Researcher: The target is a DUF2383 domain-containing protein from Bradyrhizobium, and the binder is an 81-residue minibinder.

Target sequence: MSDLRDLLIRGSEKVIGHYRLLLASAKTEAERQLYRSRIEREQRLLDELHGGFPDQSATYGLGHVQAA

Starting design: PSLHVILFIMLLRLIRTVMPVFIDELKAGMPEGAEDKKDDIKELAEMLAKEKKKMREMGEEELVKEAEEVEREVKETHKLS

Co-folded model of the target and the binder:
Amino acid sequence: MSDLRDLLIRGSEKVIGHYRLLLASAKTEAERQLYRSRIEREQRLLDELHGGFPDQSATYGLGHVQAA
Amino acid sequence: PSLHVILFIMLLRLIRTVMPVFIDELKAGMPEGAEDKKDDIKELAEMLAKEKKKMREMGEEELVKEAEEVEREVKETHKLS
């Protein structure tokens, strides 16, 4: 179980890193908005994977679910 | 849904997310890191096979079917490398 969670965390961090590079190289505002949106979604999943309750996620992780 | 099911769903989503990333890097001509990506994808596929067995034992036939579909997608992507 912890091996799967660790694998998911590492994978999500790589995806975020990849999209950040694409964001920095993007040439249109539409591309930047797409990449930001992908990073934000992945970050929320990553926060849940970290066990959901470190000090930094107390504001975002506990019952604070934004619409969809 | 149980924690095992939730993590399994997240694994399926991660694998499907990583494949466009891999294709983008191939198009960019970044061969220096190709071996590390091959190892990463292989590790994800091995974990998927292990967790698929657990889902089958739990009677999660829909998730097993979806996992088999993802495994085929990985195989096709792996052929490109």

How does this design sit?

Modeller: All the structures and outcomes here come from computation, not measurement. Two binder helices lie against a largely helical surface. On the first, Leu7, Leu11 and Leu14 gather around target Leu8, His4 meets target Met1, and Met10 reaches target Leu45 and Leu49. Further along, Thr17 touches target Val15, while Val21 and Glu25 meet target His18. On the second, Asp40 pairs with target Lys14, and Glu43, Leu44, Met47 and Glu51 line the patch around target Leu4 and Leu7. This design is the reference until a mutant outranks it.

Researcher: How does p.Leu11Asp + p.Glu51Leu in the binder change binding?

Modeller: It is predicted to erode binding severely, so the reference stays. Both original side chains touch target Leu4, and Leu11 also meets target Leu8. The mutant cannot be placed reliably. Burying a charge among leucines is a plausible cause, but neither mutation is tested alone.

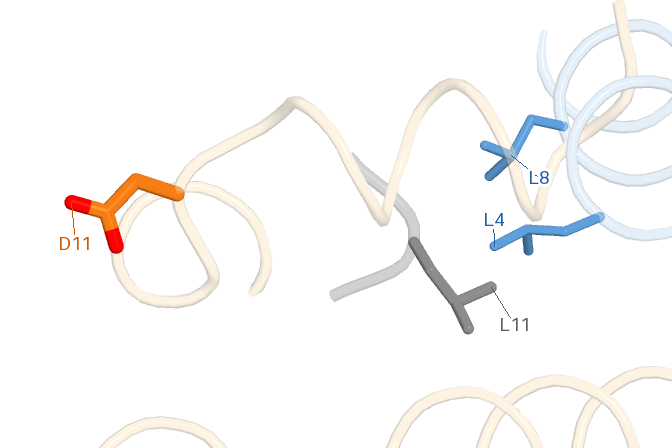
Here p.Leu11Asp is overlaid on the reference pose, with the old side chain gray, the new one orange, and target Leu4 and Leu8 blue. These views use one predicted model apiece and draw its polar contacts as dashes; some don't hold up in repeat predictions, and the text doesn't count them.

Researcher: Say we engineer in p.Asp40Gln. Gain, loss, or no real change?

Modeller: A predicted gain, and this becomes the reference. Aspartate forms a salt bridge with target Lys14, whereas glutamine lies against that lysine and hydrogen-bonds to the backbone of target Gly11. The longer, neutral amide may suit the backbone that glycine leaves exposed. Binder Asp24, Met30 and Asp36 also pick up contacts with target Leu22, Leu21 and His18, respectively.

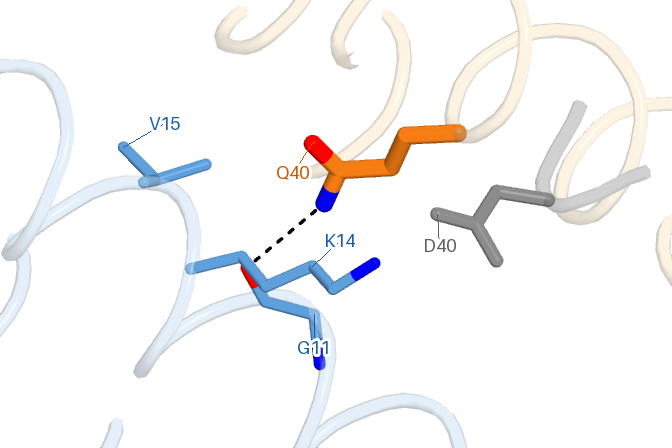
The p.Asp40Gln site with target Gly11, Lys14 and Val15.

Researcher: Does p.Val21Ile favour binding or disfavour it?

Modeller: Neither, the prediction suggests, so valine stays. In the reference, this first-helix valine rests on target Tyr19. Isoleucine also reaches target Val15, but the extra methyl group brings no evident benefit.

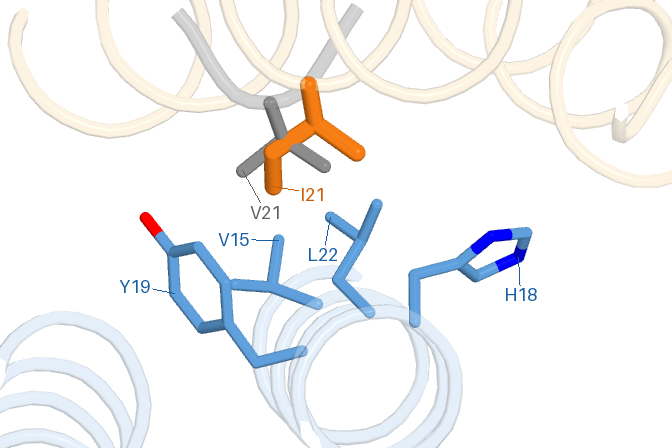
The p.Val21Ile site with target Val15, His18, Tyr19 and Leu22.

Researcher: Does p.Ile6Arg raise, lower, or preserve binding?

Modeller: It lowers predicted binding, and the reference stands. Ile6, on the first helix, has no consistent partner, and arginine only grazes target Phe53 and Gln56. Binder Thr17 gains contact with target Tyr19, so the contacts do not explain the decline.

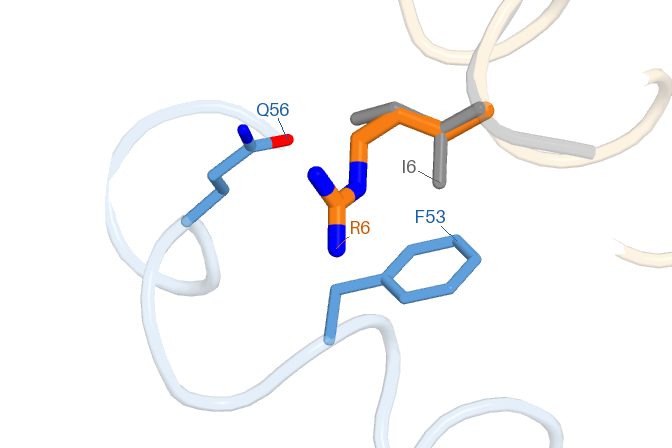
The p.Ile6Arg site near target Phe53 and Gln56, with the old binder overlaid on the new pose.

Researcher: If we introduce p.Gln40Trp + p.Met47Ile, should we expect improvement?

Modeller: No, expect a steep decline; neither is kept. Tryptophan touches target Gly11 and Lys14 but lacks glutamine's backbone hydrogen bond. Isoleucine still meets target Leu7 but loses methionine's reach to target Leu4. Binder contacts with target Leu22 and His18 are lost too. Either the bulky ring or the shorter, branched chain could be unsettling the second helix.

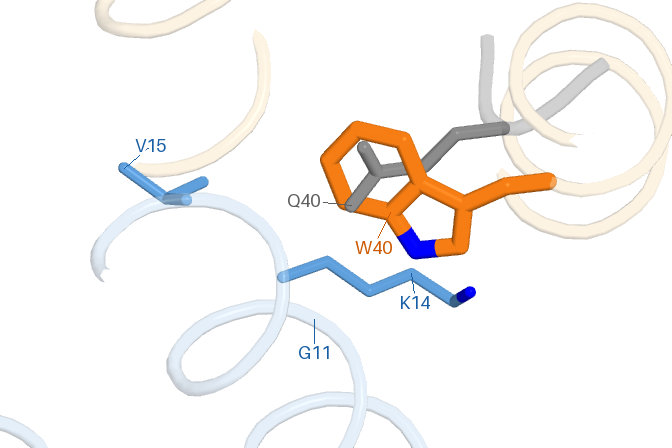
The p.Gln40Trp site with target Gly11, Lys14 and Val15.

Researcher: Would you label p.Phe8Asn + p.Asp36Thr a gain, a loss, or neutral?

Modeller: A large predicted loss, so both are dropped. Phe8 only brushes target Leu4, while Asp36 forms a salt bridge with target Lys14 and a hydrogen bond with target His18. The mutant has no dependable placement to compare. Asparagine and threonine are both modest helix formers, so the fold may suffer, but the blame cannot be divided.

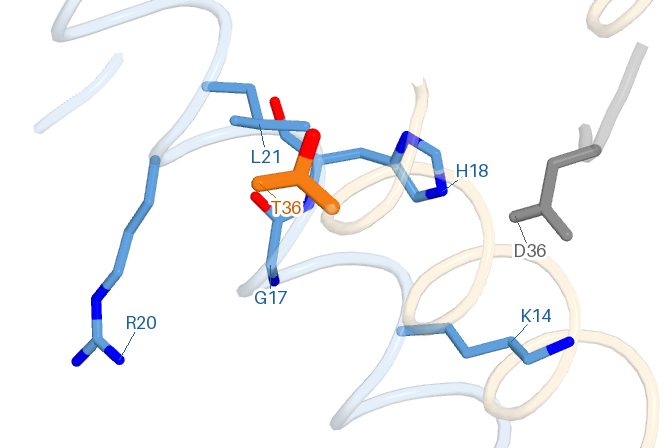
The p.Asp36Thr site overlaid on the reference pose, near target Lys14, His18 and Leu21.

Researcher: What does p.Ile6Arg + p.Pro20Glu do to binding?

Modeller: It boosts predicted binding, and both mutations enter the reference. Neither original residue has a lasting target contact. Arg6 merely skims target Phe53, but Glu20 hydrogen-bonds to target Tyr19 and forms salt bridges with target Arg38 and Arg41. Since p.Ile6Arg alone does worse, Glu20 probably supplies the gain. It complements a positive patch, and removing proline may also steady the first helix.

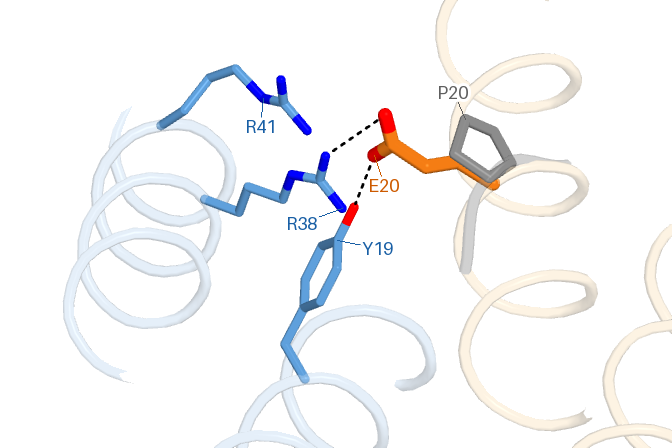
The p.Pro20Glu site with target Tyr19, Arg38 and Arg41.

Researcher: Suppose we put in p.His4Phe. Gain, loss, or no real change?

Modeller: A computed loss, so histidine stays. Near the start of the first helix, His4 leans on target Met1, whereas phenylalanine finds no stable partner. Binder Thr17 also loses touch with target Tyr19, and binder Asp24 loses its hydrogen bond to target Tyr35. A smaller, polar ring may suit this edge better.

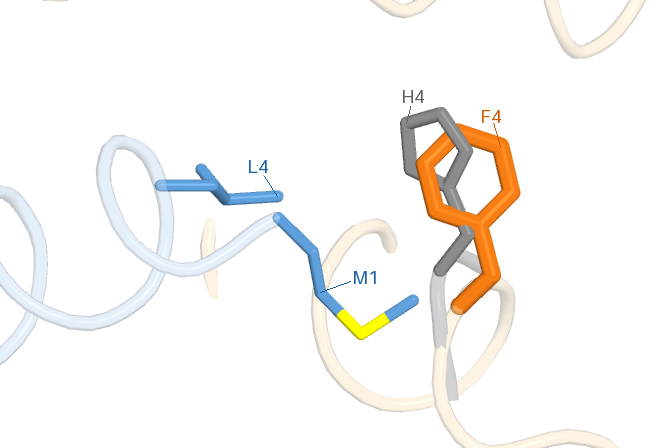
The p.His4Phe site with target Met1 and Leu4.

Researcher: Is p.Ala28Gly + p.Leu44Arg favourable or unfavourable?

Modeller: Strongly unfavourable in the model, and neither is retained. Ala28's faint contact with target Leu22 disappears, while Arg44 touches target Leu7 as leucine does. Binder Asp24, Glu25 and Met30 lose contacts too. Glycine may loosen the first helix, and arginine may put charge where a nonpolar chain fits better; their effects are not separated.

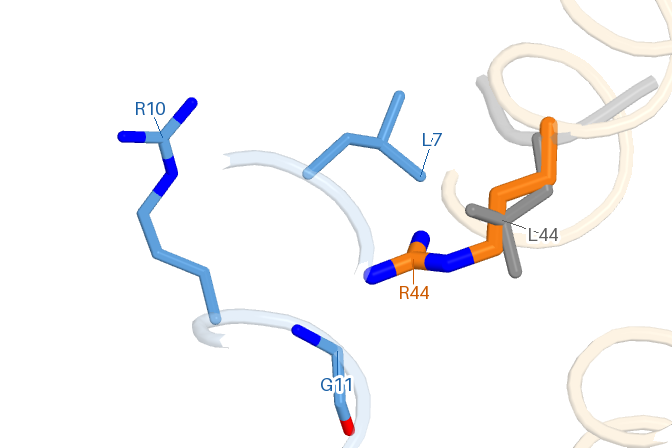
The p.Leu44Arg site with target Leu7, Arg10 and Gly11.

Researcher: Is binding raised, lowered, or preserved by p.Thr17Glu?

Modeller: Preserved, as predicted here, so the reference is unchanged. Threonine sits against target Val15 and Tyr19. Glutamate gives up the valine, hydrogen-bonds to the tyrosine and pairs with target Arg41, but approaches the negative target Glu42. Binder Arg13 gains a salt bridge to that acid, while binder Glu20 loses its bond to target Tyr19. The gains and costs seem to cancel.

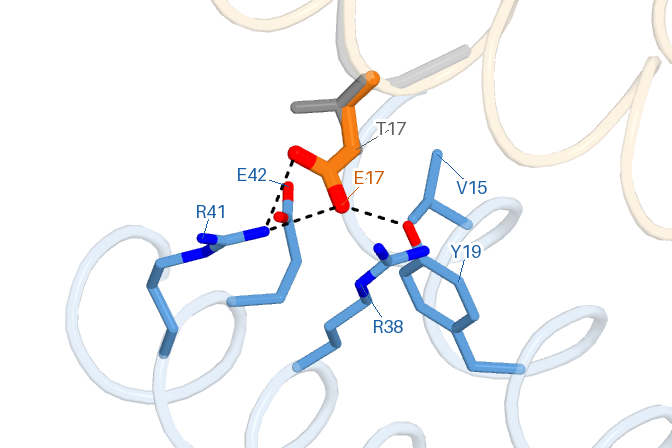
The p.Thr17Glu site with target Val15, Tyr19, Arg41 and Glu42.

Researcher: Should we expect p.Leu14Trp + p.Gly33Trp to improve the binder?

Modeller: No, expect a large decline, and both are set aside. Leu14 fits against target Leu8 and Gly11; tryptophan extends to target Ser12, Val15 and Glu42 as well. Gly33 scarcely reaches target His18, while Trp33 covers target Leu21 and Leu22. Yet binder Thr17, Glu20 and Val21 lose contacts, suggesting that one or both rings disturb the neighbouring fit.

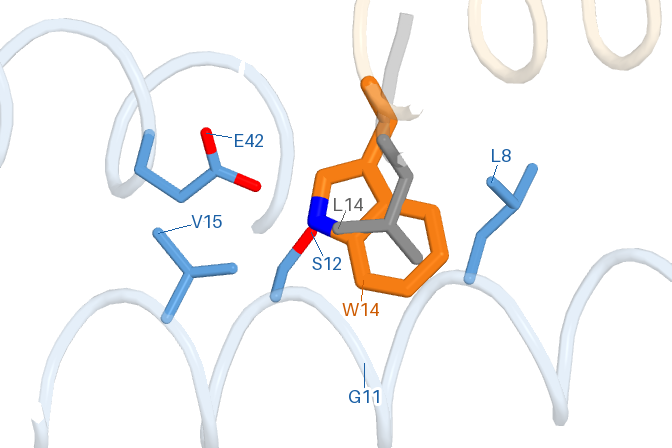
The p.Leu14Trp site with target Leu8, Gly11, Ser12, Val15 and Glu42.

Researcher: How would you label p.Val21Glu + p.Met47Leu: gain, loss, or neutral?

Modeller: A modelled loss, leaving the reference in place. Val21 nestles against target His18 and Tyr19; glutamate keeps the tyrosine contact and hydrogen-bonds to the histidine. Leu47, like methionine, touches target Leu4 and Leu7. Binder Leu11, Thr17 and Glu20 lose contacts. Partly burying Glu21 may cost more than its bond repays, though Leu47 could contribute.

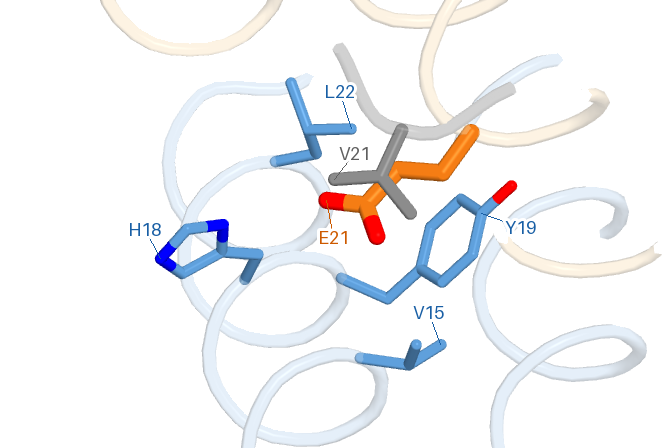
The p.Val21Glu site with target Val15, His18, Tyr19 and Leu22.

Researcher: Briefly, how does p.Lys37Met change binding?

Modeller: It boosts computed binding and becomes the reference. On the second helix, Lys37 hydrogen-bonds to target His18 but sits near the equally positive target Lys14. Methionine lies against both, probably relieving repulsion while keeping a long side chain. The gain comes despite binder Glu20 losing its links to target Tyr19 and Arg38, and binder Gln40 losing its bond to target Gly11.

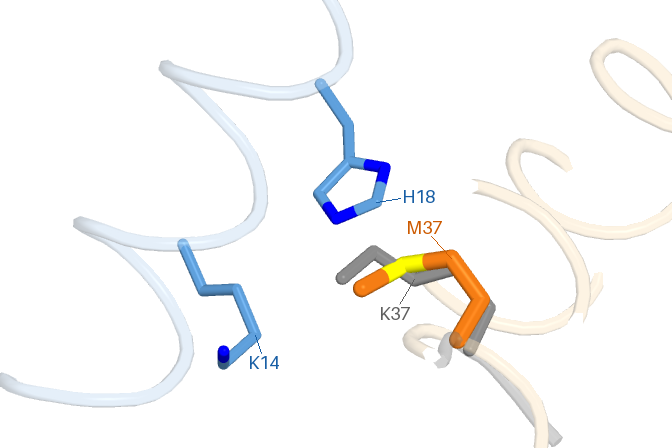
The p.Lys37Met site with target Lys14 and His18.

Researcher: Say we make p.Asp36Asn. Gain, loss, or no real change?

Modeller: No real change is predicted, so aspartate remains. Asparagine still touches target His18 but gives up the hydrogen bond to it and the salt bridge to target Lys14. Binder Gln40 now hydrogen-bonds to that lysine, and binder Glu20 regains target Arg38, which may compensate.

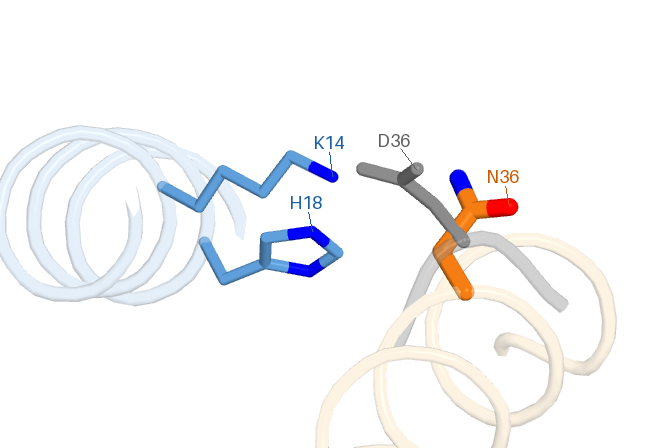
The p.Asp36Asn site with target Lys14 and His18.

Researcher: Does p.Asp24Met favour or disfavour binding?

Modeller: Neither, it seems from the model, and it is not adopted. Asp24, on the first helix, touches target Leu22, hydrogen-bonds to target Tyr35 and pairs with target Arg38. Methionine instead makes nonpolar contact with target Leu22, Leu34 and Tyr35, while binder Glu20 picks up target Tyr19 and Arg38. It looks like an even exchange.

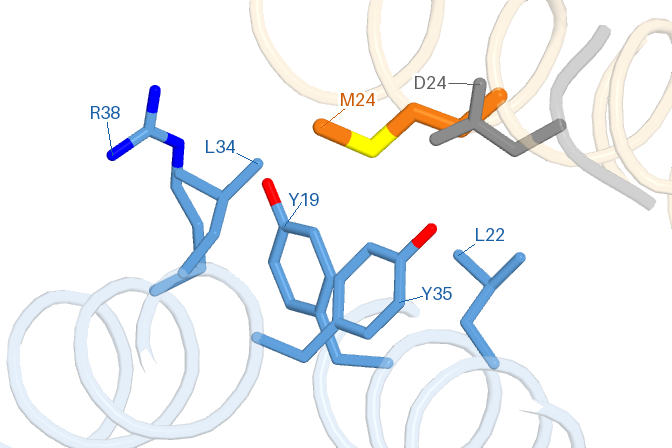
The p.Asp24Met site with target Leu22, Leu34, Tyr35 and Arg38.

Researcher: Would p.Met47Lys raise, lower, or preserve binding?

Modeller: It is expected to preserve it, so methionine stays. Lysine keeps the contacts with target Leu4 and Leu7 and turns the one with target Asp3 into a salt bridge. Its long, unbranched stem apparently stands in for methionine, with no net benefit from the charge.

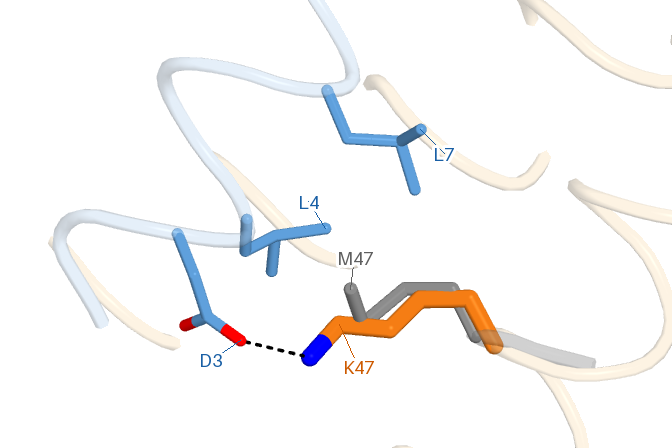
The p.Met47Lys site with target Asp3, Leu4 and Leu7.

Researcher: Which design is best overall?

Modeller: The one carrying p.Ile6Arg + p.Pro20Glu + p.Lys37Met + p.Asp40Gln. It ranks far above the start, and its interface is predicted with confidence.

Its sequence: PSLHVRLFIMLLRLIRTVMEVFIDELKAGMPEGAEDMKDQIKELAEMLAKEKKKMREMGEEELVKEAEEVEREVKETHKLS

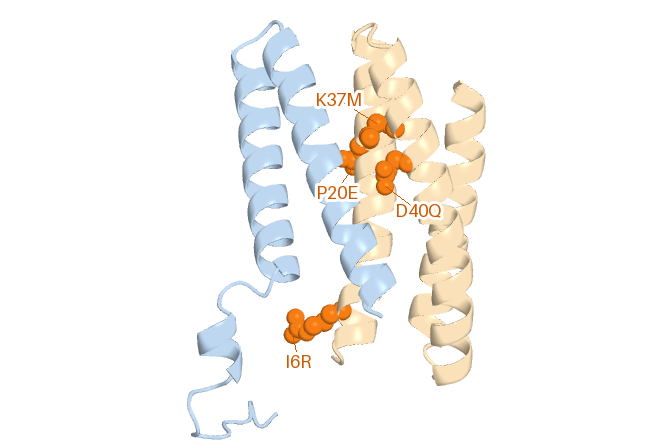
The whole final complex, with the target pale blue, the binder pale orange and the side chains that differ from the start as orange spheres.

Researcher: What does this target want from a binder?

Modeller: The predictions favour a nonpolar core: binder Leu7, Leu11, Leu14, Leu44 and Met47 over target Leu4, Leu7 and Leu8, with binder Met10 against target Leu45 and Leu49. Binder position 47 also accepts lysine, position 21 suits valine or isoleucine, and position 4 prefers histidine to phenylalanine.

Around target Lys14 and His18, they favour uncharged methionine at binder position 37 and glutamine at 40, with aspartate or asparagine at 36. Near target Tyr19 and Arg38, binder position 20 prefers glutamate to proline, although its contacts do not persist in the best design, and position 24 takes aspartate or methionine.

They argue against a positive charge beside target Lys14. More tentatively, since these mutations come in pairs, they discourage charge at binder positions 11, 21 and 44, tryptophan at 14, 33 and 40, and residues likely to weaken either helix.